# Substitutions in a nanobody against a SnoaL-like domain-containing protein

Target, the SnoaL-like domain-containing protein from Actinomycetes: MSEEIDLPAVLSELLFGDESTEPLETTLDRLITPTFVQRINGAVYDRVAYIPHVREMRQLVVGGGELTVLEQFSAGSTIAGRYLFRMVPAQGPGMTFESHLFARVEAGRIDRLVEVARQTEDGDFLSAS

Starting design, a nanobody numbered sequentially along its chain: QVQLQESGGGLVQAGDSLRLSCAASGRSFSSYDFGWFRQAPGKEREFVAGIGAFFAVQHYADFVKGRFTISRDNVKNTVYLQMNSLKPEDTAVYYCAAGPPSSGGFRVEDMDYWGQGTQVTVSS

The two are predicted to dock like this:
């Protein structure tokens, strides 16, 4: 059995968590590998760039957020899925994103995320079923 | 406190390609939406292309879609505009701008920080 992870829970913790009980660097040590790379819509974050990026994104979504799983499949060390991220900044309107991604898992941690996402509005997508 | 510096402008011929760069200095590069805008003499500043802080979602004005590609490099803190198949009508000063994340509308009034601009001139 490859190392299974609860990918939606990991993604939610990365984006919507805080540092009140655990420093972010410690959180990332247990969630992502030392060689972690994310590619999303052509933008690239290695582990060094990802740490400050996550910290700043968390500060932007202080108004709240949620992740909905639209579809998810696993094969070997790969998890593929389609997810809806709703984000509410402290100031300004809520924002909704539909993400399609492939995650590669190594030893219970994410080693690679490859994503394509679009900004959308509620109801502008096939519902989860 | 974000400072933006465009580079890569110049004189080219119709049909040529050009790549603009926008180097950002200061904190929180990854937390901003970035946009390219342009202004020809006697015209208002207009949106060209944008790239979001969340998920790097790309947005394009209708007149440049298919010819231009915006990208961001969060390691180098740089935003790029690749411009292909340039036309004389693309002649303008091109500005890089940064603003807080939005619902995908890249309006001039929503941008907090602006570069000084780089001239692009496309001869026939």
């Amino acid at each position: 059995m490859s190392e299974e992870i609860d990918l939606p829970a990991v993604l939610s913790e990365l984006l919507f968590g805080d540092e009140s009980t655990e420093p972010l660097e410690t959180t990332l040590d247990r969630l992502i590998t030392p060689t972690f790379v994310q590619r999303i819509n052509g933008a690239v974050y290695d582990r060094v760039a990802y740490i400050p990026h996550v910290r700043e994104m968390r500060q932007l979504v202080v108004g709240g957020g949620e992740l909905t799983v639209l579809e998810q499949f696993s094969a070997g060390s790969t998890i593929a899925g389609r997810y809806l991220f709703r984000m509410v900044p402290a100031q300004g309107p809520g924002m909704t994103f539909e993400s399609h991604l492939f995650a590669r898992v190594e030893a219970g941690r994410i080693d690679r995320l490859v994503e394509v996402a679009r900004q959308t509005e509620d109801g502008d997508f096939l519902s989860a079923s | 406190q974000v400072q933006l510096q465009e580079s890569g402008g110049g004189l080219v011929q119709a049909g040529d390609s050009l790549r603009l760069s926008c180097a950002a200095s200061g904190r929180s590069f990854s937390s901003y939406d970035f946009g390219w805008f342009r202004q020809a003499p006697g015209k208002e500043r207009e949106f060209v292309a944008g790239i979001g802080a969340f998920f790097a979602v790309q947005h394009y004005a209708d007149f440049v879609k298919g010819r231009f590609t915006i990208s961001r490099d969060n390691v180098k803190n740089t935003v790029y505009l690749q411009m292909n198949s340039l036309k004389p009508e693309d002649t303008a000063v091109y500005y890089c701008a940064a603003g807080p994340p939005s619902s995908g509308g890249f309006r001039v009034e929503d941008m907090d920080y602006w570069g000084q601009g780089t001239q692009v001139t496309v001869s026939s």

Every structure and every outcome here comes from a structure prediction model; no assay has measured any of this binding.

## A53V

What happens when A53, a small CDR2 residue that only grazes target M57, becomes valine? With A53V the modelled interaction is essentially unchanged, so the starting design remains the parent. V53 does pack against target L60, but S31 of the binder loses its own packing there. The new contact may simply replace the old one.

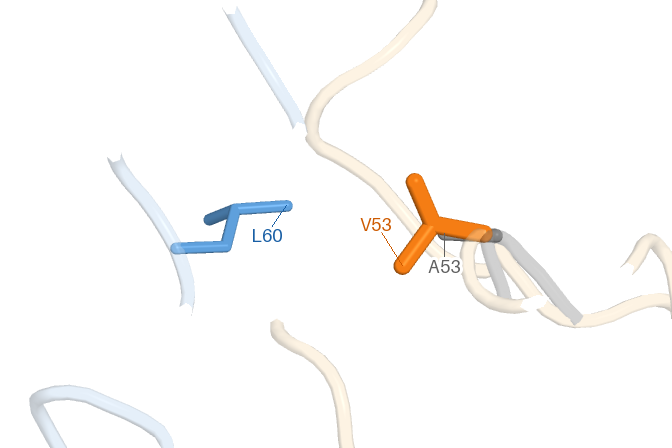
Close-up of A53V beside target L60, with the old side chain gray, the new one orange and the target blue. These views use one predicted model apiece and draw its polar contacts as dashes; a bond that most other predictions lack is treated as absent in the text.

## A53V + F54L + P100R

What if A53V is joined by F54L, in the middle of CDR2, and P100R, in CDR3? F54 packs on target M57, L60, V61, M87, M95 and F97, while P100 has no steady target contact. With A53V + F54L + P100R the modelled interaction gets stronger, and this candidate becomes the parent. L54 keeps M57, L60, M95 and F97 but gives up V61 and M87. R100 still finds no steady partner. A53V alone changed little, so the gain probably involves F54L, P100R or the combination; the trial cannot say which.

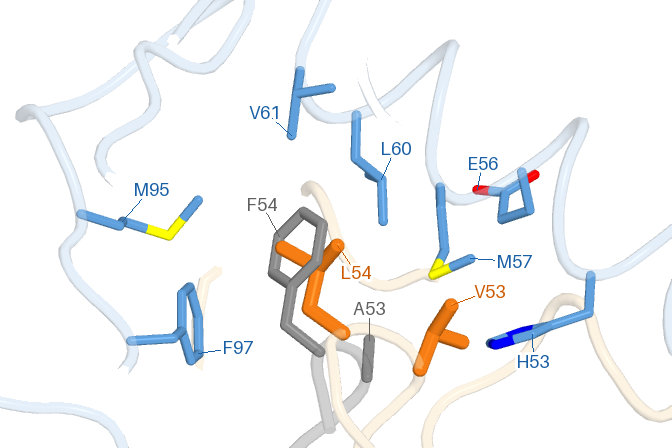
Close-up of F54L and A53V beside target H53, E56, M57, L60, V61, M95 and F97.

## V57I

V57, late in CDR2, packs on target F97 and R118. Does isoleucine, one carbon larger, suit the same place? V57I makes the modelled interaction stronger and is carried forward. The listed partners are still F97 and R118, so the contacts alone don't explain the gain. A little more nonpolar surface at this spot is a plausible reason.

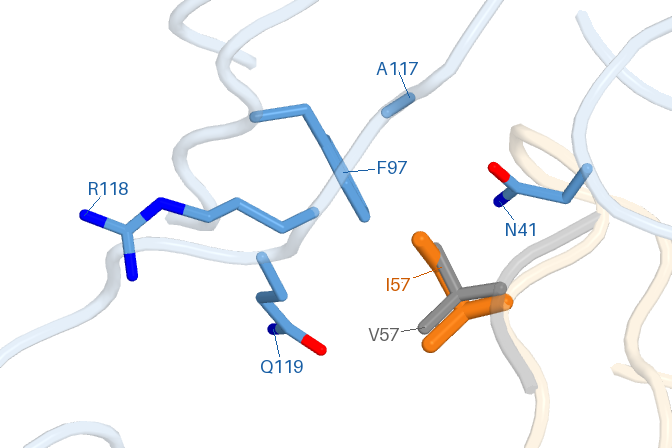
Close-up of V57I beside target N41, F97, A117, R118 and Q119.

## S30L + I57F + S102I

What do three larger nonpolar side chains do together? In CDR1, S30 hydrogen-bonds to the backbone of target A49 and packs on H53; in CDR2, I57 packs on F97 and R118; in CDR3, S102 only brushes L60. With S30L + I57F + S102I the modelled interaction gets far weaker, and the parent stays. The model no longer places the binder with confidence, so there are no new contacts to interpret, and the loss can't be assigned to any one substitution.

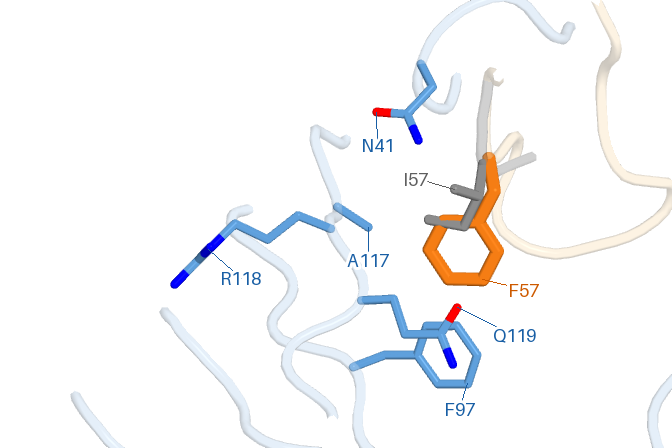
Close-up of I57F, laid onto the earlier design's pose, beside target N41, F97, A117, R118 and Q119.

## S31R + L54F + I57V

Here CDR2 goes back to F54 and V57, while S31 in CDR1, which packs on target E56, becomes arginine. How does the parent compare? S31R + L54F + I57V leaves the modelled interaction far weaker, and the parent is kept. F54 regains target V61 and M87, V57 adds A117, and R31 hydrogen-bonds to Q59 and packs on L60. Yet the whole pose shifts, and S30, I51 and A56 lose their packing on H53, G42 and I40. More contacts at the altered positions do not make up for that, and the blame remains shared.

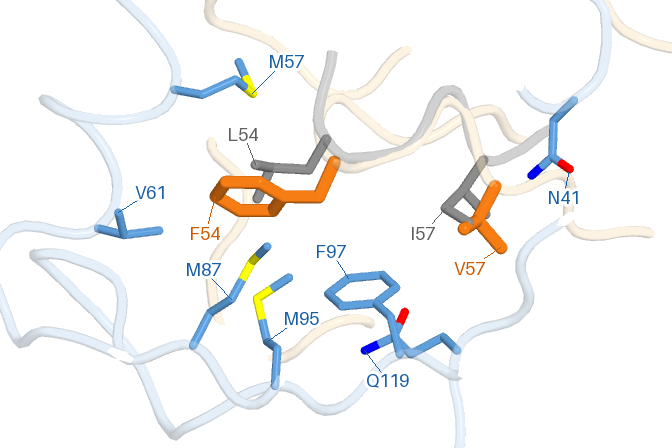
Close-up of L54F and I57V beside target N41, M57, V61, M87, M95, F97 and Q119.

## L54Q

Can a polar side chain take the place of L54, which packs on target M57, L60, M95 and F97? With L54Q the modelled interaction becomes far weaker, and the parent is unchanged. The model finds no placement it trusts. Glutamine's polar amide is probably a poor match for these largely nonpolar neighbors.

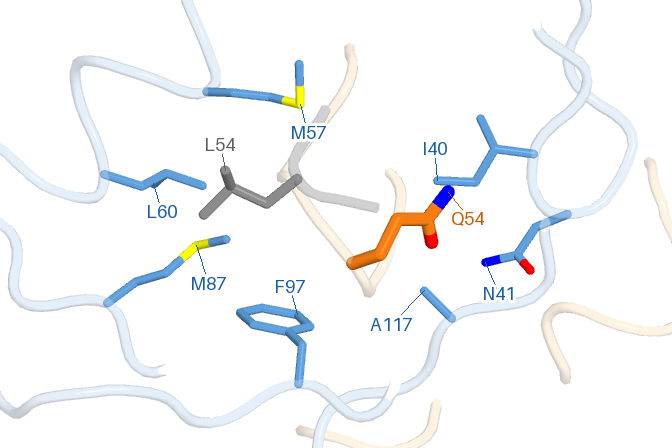
Close-up of L54Q beside target I40, N41, M57, L60, M87, F97 and A117.

## V53T

Threonine is close to valine in size but carries a hydroxyl. Does V53, packed on target L60, tolerate the swap? V53T weakens the modelled interaction greatly, and V53 stays in the parent. T53 makes only glancing contact with Y45, H53, E56 and L60. The added polarity beside L60 may be what hurts, since the smaller but nonpolar A53 fared about as well as valine in the starting design.

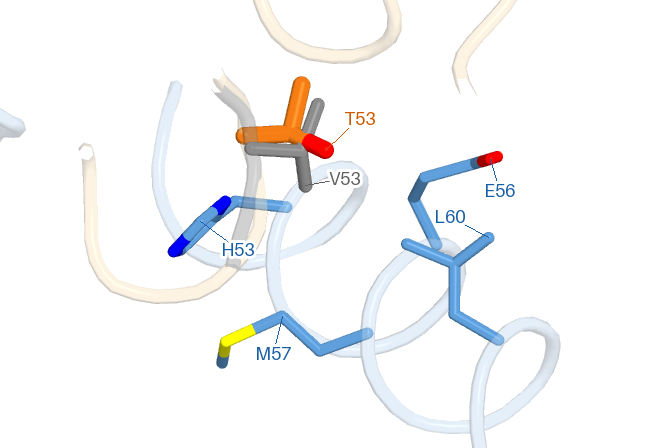
Close-up of V53T beside target H53, E56, M57 and L60.

## S30Y

S30 in CDR1 hydrogen-bonds to the backbone of target A49 and packs on H53. What does a large aromatic side chain do there? With S30Y the modelled interaction gets weaker, and the parent keeps its serine. Y30 packs on A49 and P52, and S31 gains a hydrogen bond to E56, but the bond from position 30 and the H53 contact disappear. Those losses may outweigh the added surface.

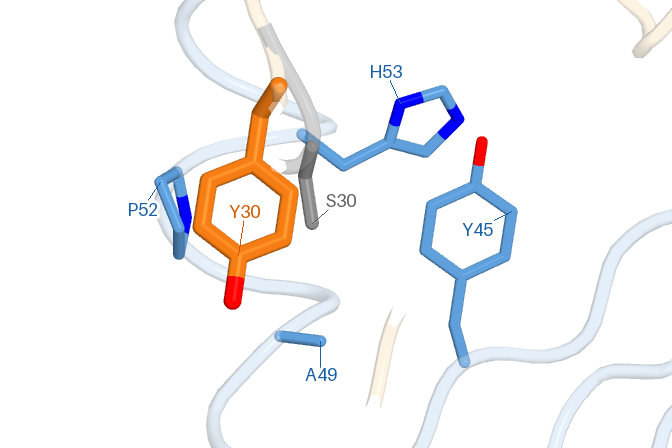
Close-up of S30Y beside target Y45, A49, P52 and H53.

## S30H

And if the ring at position 30 is histidine's, smaller and more polar than tyrosine's? S30H leaves the modelled interaction about as strong as before, so the parent does not change. H30 has the same listed contacts as Y30, target A49 and P52, with the same new S31 bond to E56. The contacts therefore don't explain why the two differ; histidine's greater polarity is one possibility.

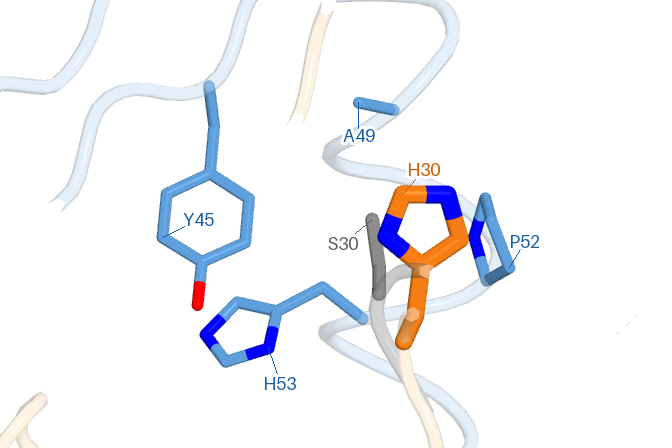
Close-up of S30H beside target Y45, A49, P52 and H53.

## S30Y + S31T + P101I

What if S30Y comes with S31T, its CDR1 neighbor, and P101I in CDR3, where the proline packs on target L60? The modelled interaction gets weaker with S30Y + S31T + P101I, and the parent stands. T31 still packs on E56, as S31 did, while I101 loses steady contact with the target. S30Y was already unfavorable alone, so the other two substitutions can't be judged from this candidate.

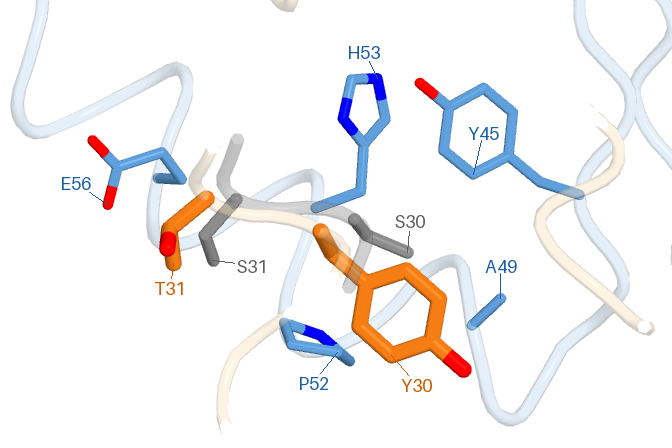
Close-up of S30Y and S31T beside target Y45, A49, P52, H53 and E56.

## S28F + F55L + Q58R

F55 in CDR2 packs on target I40, F85, M87, F97 and A117, and its backbone hydrogen-bonds to N41. What follows if it becomes leucine, alongside S28F in CDR1, where the serine has no steady contact, and Q58R in CDR2, where the glutamine skims N41 and G42? S28F + F55L + Q58R makes the modelled interaction far weaker, and the parent is retained. No reliable pose emerges. Losing the aromatic ring of F55 is a reasonable suspect, but nothing here isolates it.

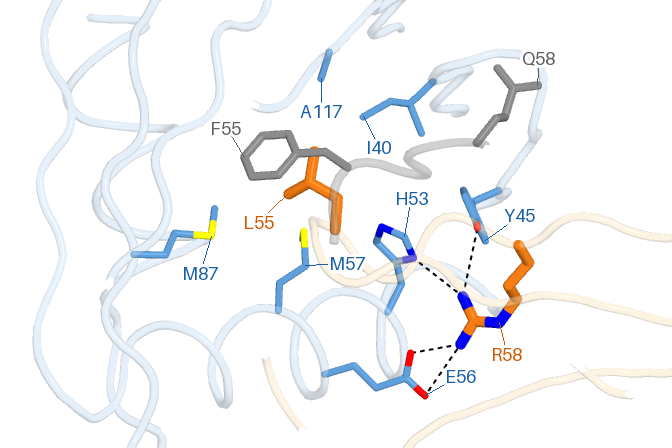
Close-up of F55L and Q58R beside target I40, Y45, H53, E56, M57, M87 and A117.

## S30L

How does leucine, tried earlier at position 30 in company, behave alone? S30L by itself makes the modelled interaction far weaker, and S30 remains in the parent. L30 packs on target Y45, A49 and P52, while S31 and N74 gain hydrogen bonds to E56 and Y45. The contact list looks richer, so it does not explain the size of the drop. A purely nonpolar side chain may simply suit this place badly.

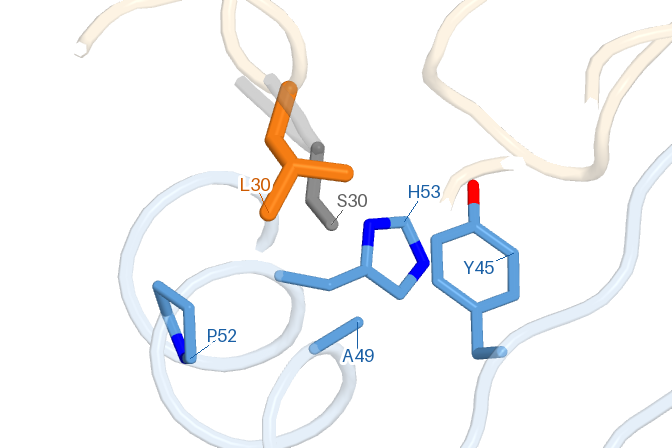
Close-up of S30L beside target Y45, A49, P52 and H53.

## S102L

S102, in CDR3, only brushes target L60. What does leucine do in its place? S102L makes the modelled interaction stronger and becomes part of the parent. L102 packs firmly on L60 and M95, S30 now packs on P52, and S31 hydrogen-bonds to E56. The likely reason is that a larger nonpolar side chain suits these nonpolar neighbors better than a small polar one.

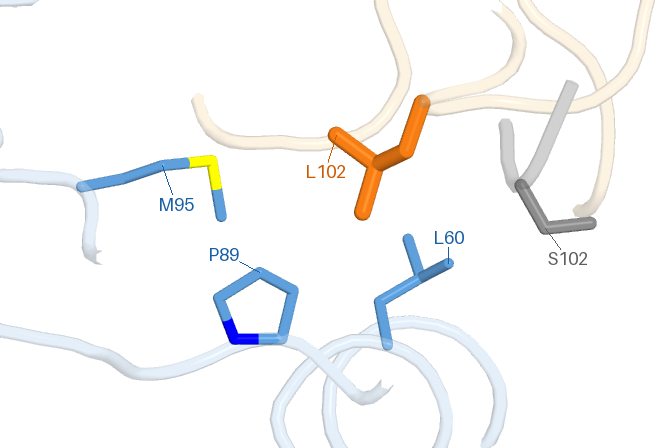
Close-up of S102L beside target L60, P89 and M95.

## L54Y

Tyrosine offers both a ring and a hydroxyl. How does it do at position 54, where leucine packs on target M57, L60, M95 and F97? With L54Y the modelled interaction weakens, and L54 is kept. Y54 hydrogen-bonds to E56 and packs on E56, M57 and L60, but it gives up M95 and F97. Nearby, S31 loses its bond to E56 and V53 its packing on L60. One polar contact probably doesn't repay the lost nonpolar ones.

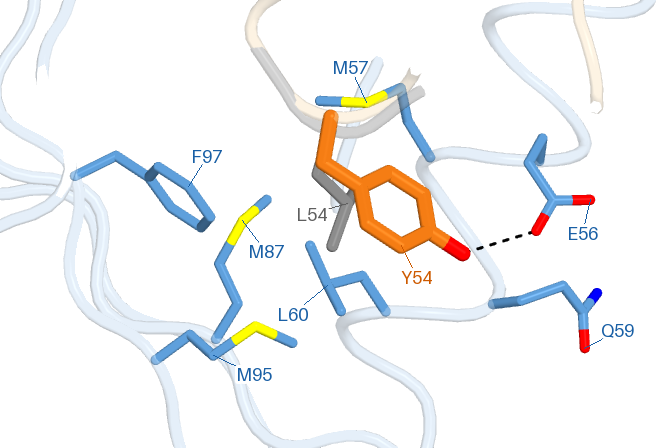
Close-up of L54Y beside target E56, M57, Q59, L60, M87, M95 and F97.

## A56N

A56, in CDR2, packs on target I40, and its backbone hydrogen-bonds to N41. Is there room for asparagine? A56N leaves the modelled interaction far weaker, and the parent keeps alanine. The model offers no dependable pose. Asparagine is both larger and more polar than alanine, and either property could be unwelcome beside I40.

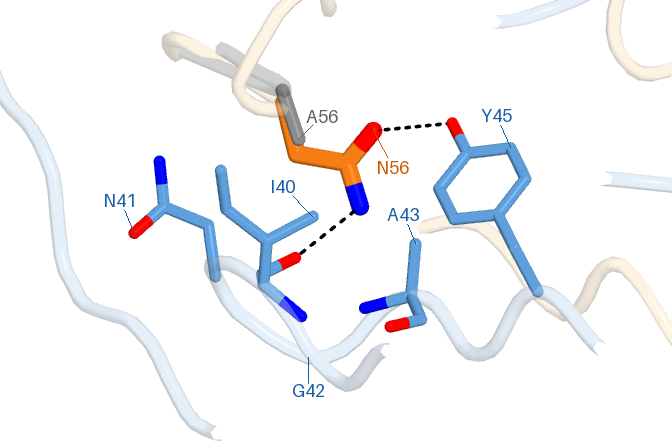
Close-up of A56N beside target I40, N41, G42, A43 and Y45.

## R100K

In the current parent, R100 of CDR3 forms a salt bridge with target E56. Does lysine, with the same charge, serve as well? R100K leaves the modelled interaction much the same, so arginine stays. K100 makes no steady contact, which suggests that the salt bridge itself adds little. A positive charge near E56 may be enough.

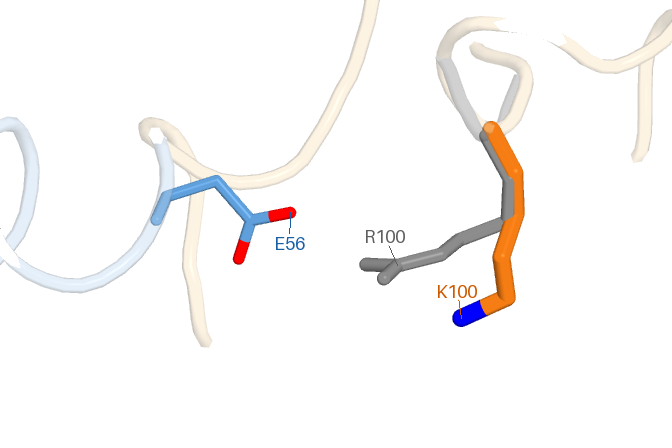
Close-up of R100K beside target E56.

## S30F + V53I + R100G

What if position 30 becomes phenylalanine, V53 gains a carbon as isoleucine, and R100 is cut back to glycine? S30F + V53I + R100G gives a weaker modelled interaction, and the parent is unchanged. F30 packs on target A49 and P52 but loses H53, I53 adds E56 to L60, and G100 drops the salt bridge with E56. The three effects can't be separated, though large nonpolar side chains have already done poorly at position 30.

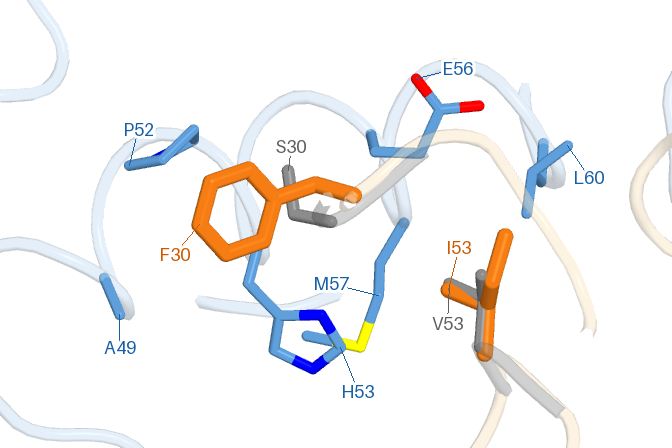
Close-up of V53I and S30F beside target A49, P52, H53, E56, M57 and L60.

## The final design

The best design overall is the S102L candidate, which carries A53V + F54L + V57I + P100R + S102L relative to the start. Its modelled interaction is far stronger than the starting design's: QVQLQESGGGLVQAGDSLRLSCAASGRSFSSYDFGWFRQAPGKEREFVAGIGVLFAIQHYADFVKGRFTISRDNVKNTVYLQMNSLKPEDTAVYYCAAGRPLSGGFRVEDMDYWGQGTQVTVSS

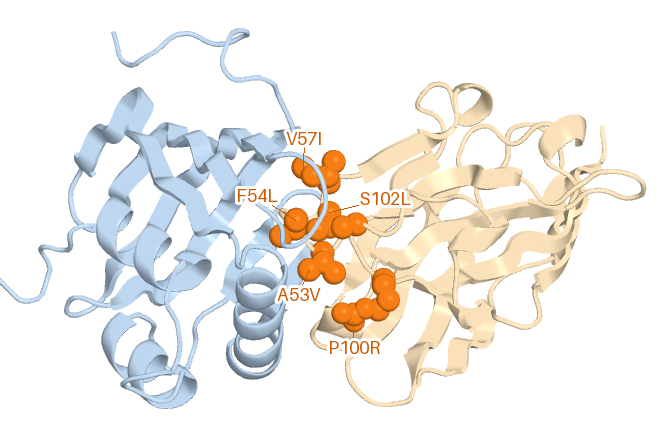
The whole final complex, with the target pale blue, the binder pale orange and the side chains that differ from the start as orange spheres.

## What this target wants from a binder

The predictions favor a nonpolar CDR2 at the center of the interface. Position 54 is best served by leucine, facing target M57, L60, M95 and F97; glutamine and tyrosine both weaken it. Position 53 wants a small nonpolar side chain and not threonine. Position 57 favors isoleucine over valine, while phenylalanine there was tried only in company. F55, with the broadest nonpolar contacts, and A56, beside I40, are best left alone, though the evidence on F55 comes from a combined candidate.

In CDR3, leucine at 102 adds useful packing on L60 and M95. At 100, arginine and lysine are predicted to perform alike, so a positive charge near E56 is a reasonable choice, not a proven need. In CDR1, position 30 favors serine or histidine; leucine and tyrosine weaken the prediction even when they add contacts. S31, which bonds to E56, was changed only alongside other positions, so its needs remain open.

The broader lesson is to match nonpolar side chains to the nonpolar patch, keep the CDR1 edge small or polar, and not to judge a substitution by its number of contacts alone.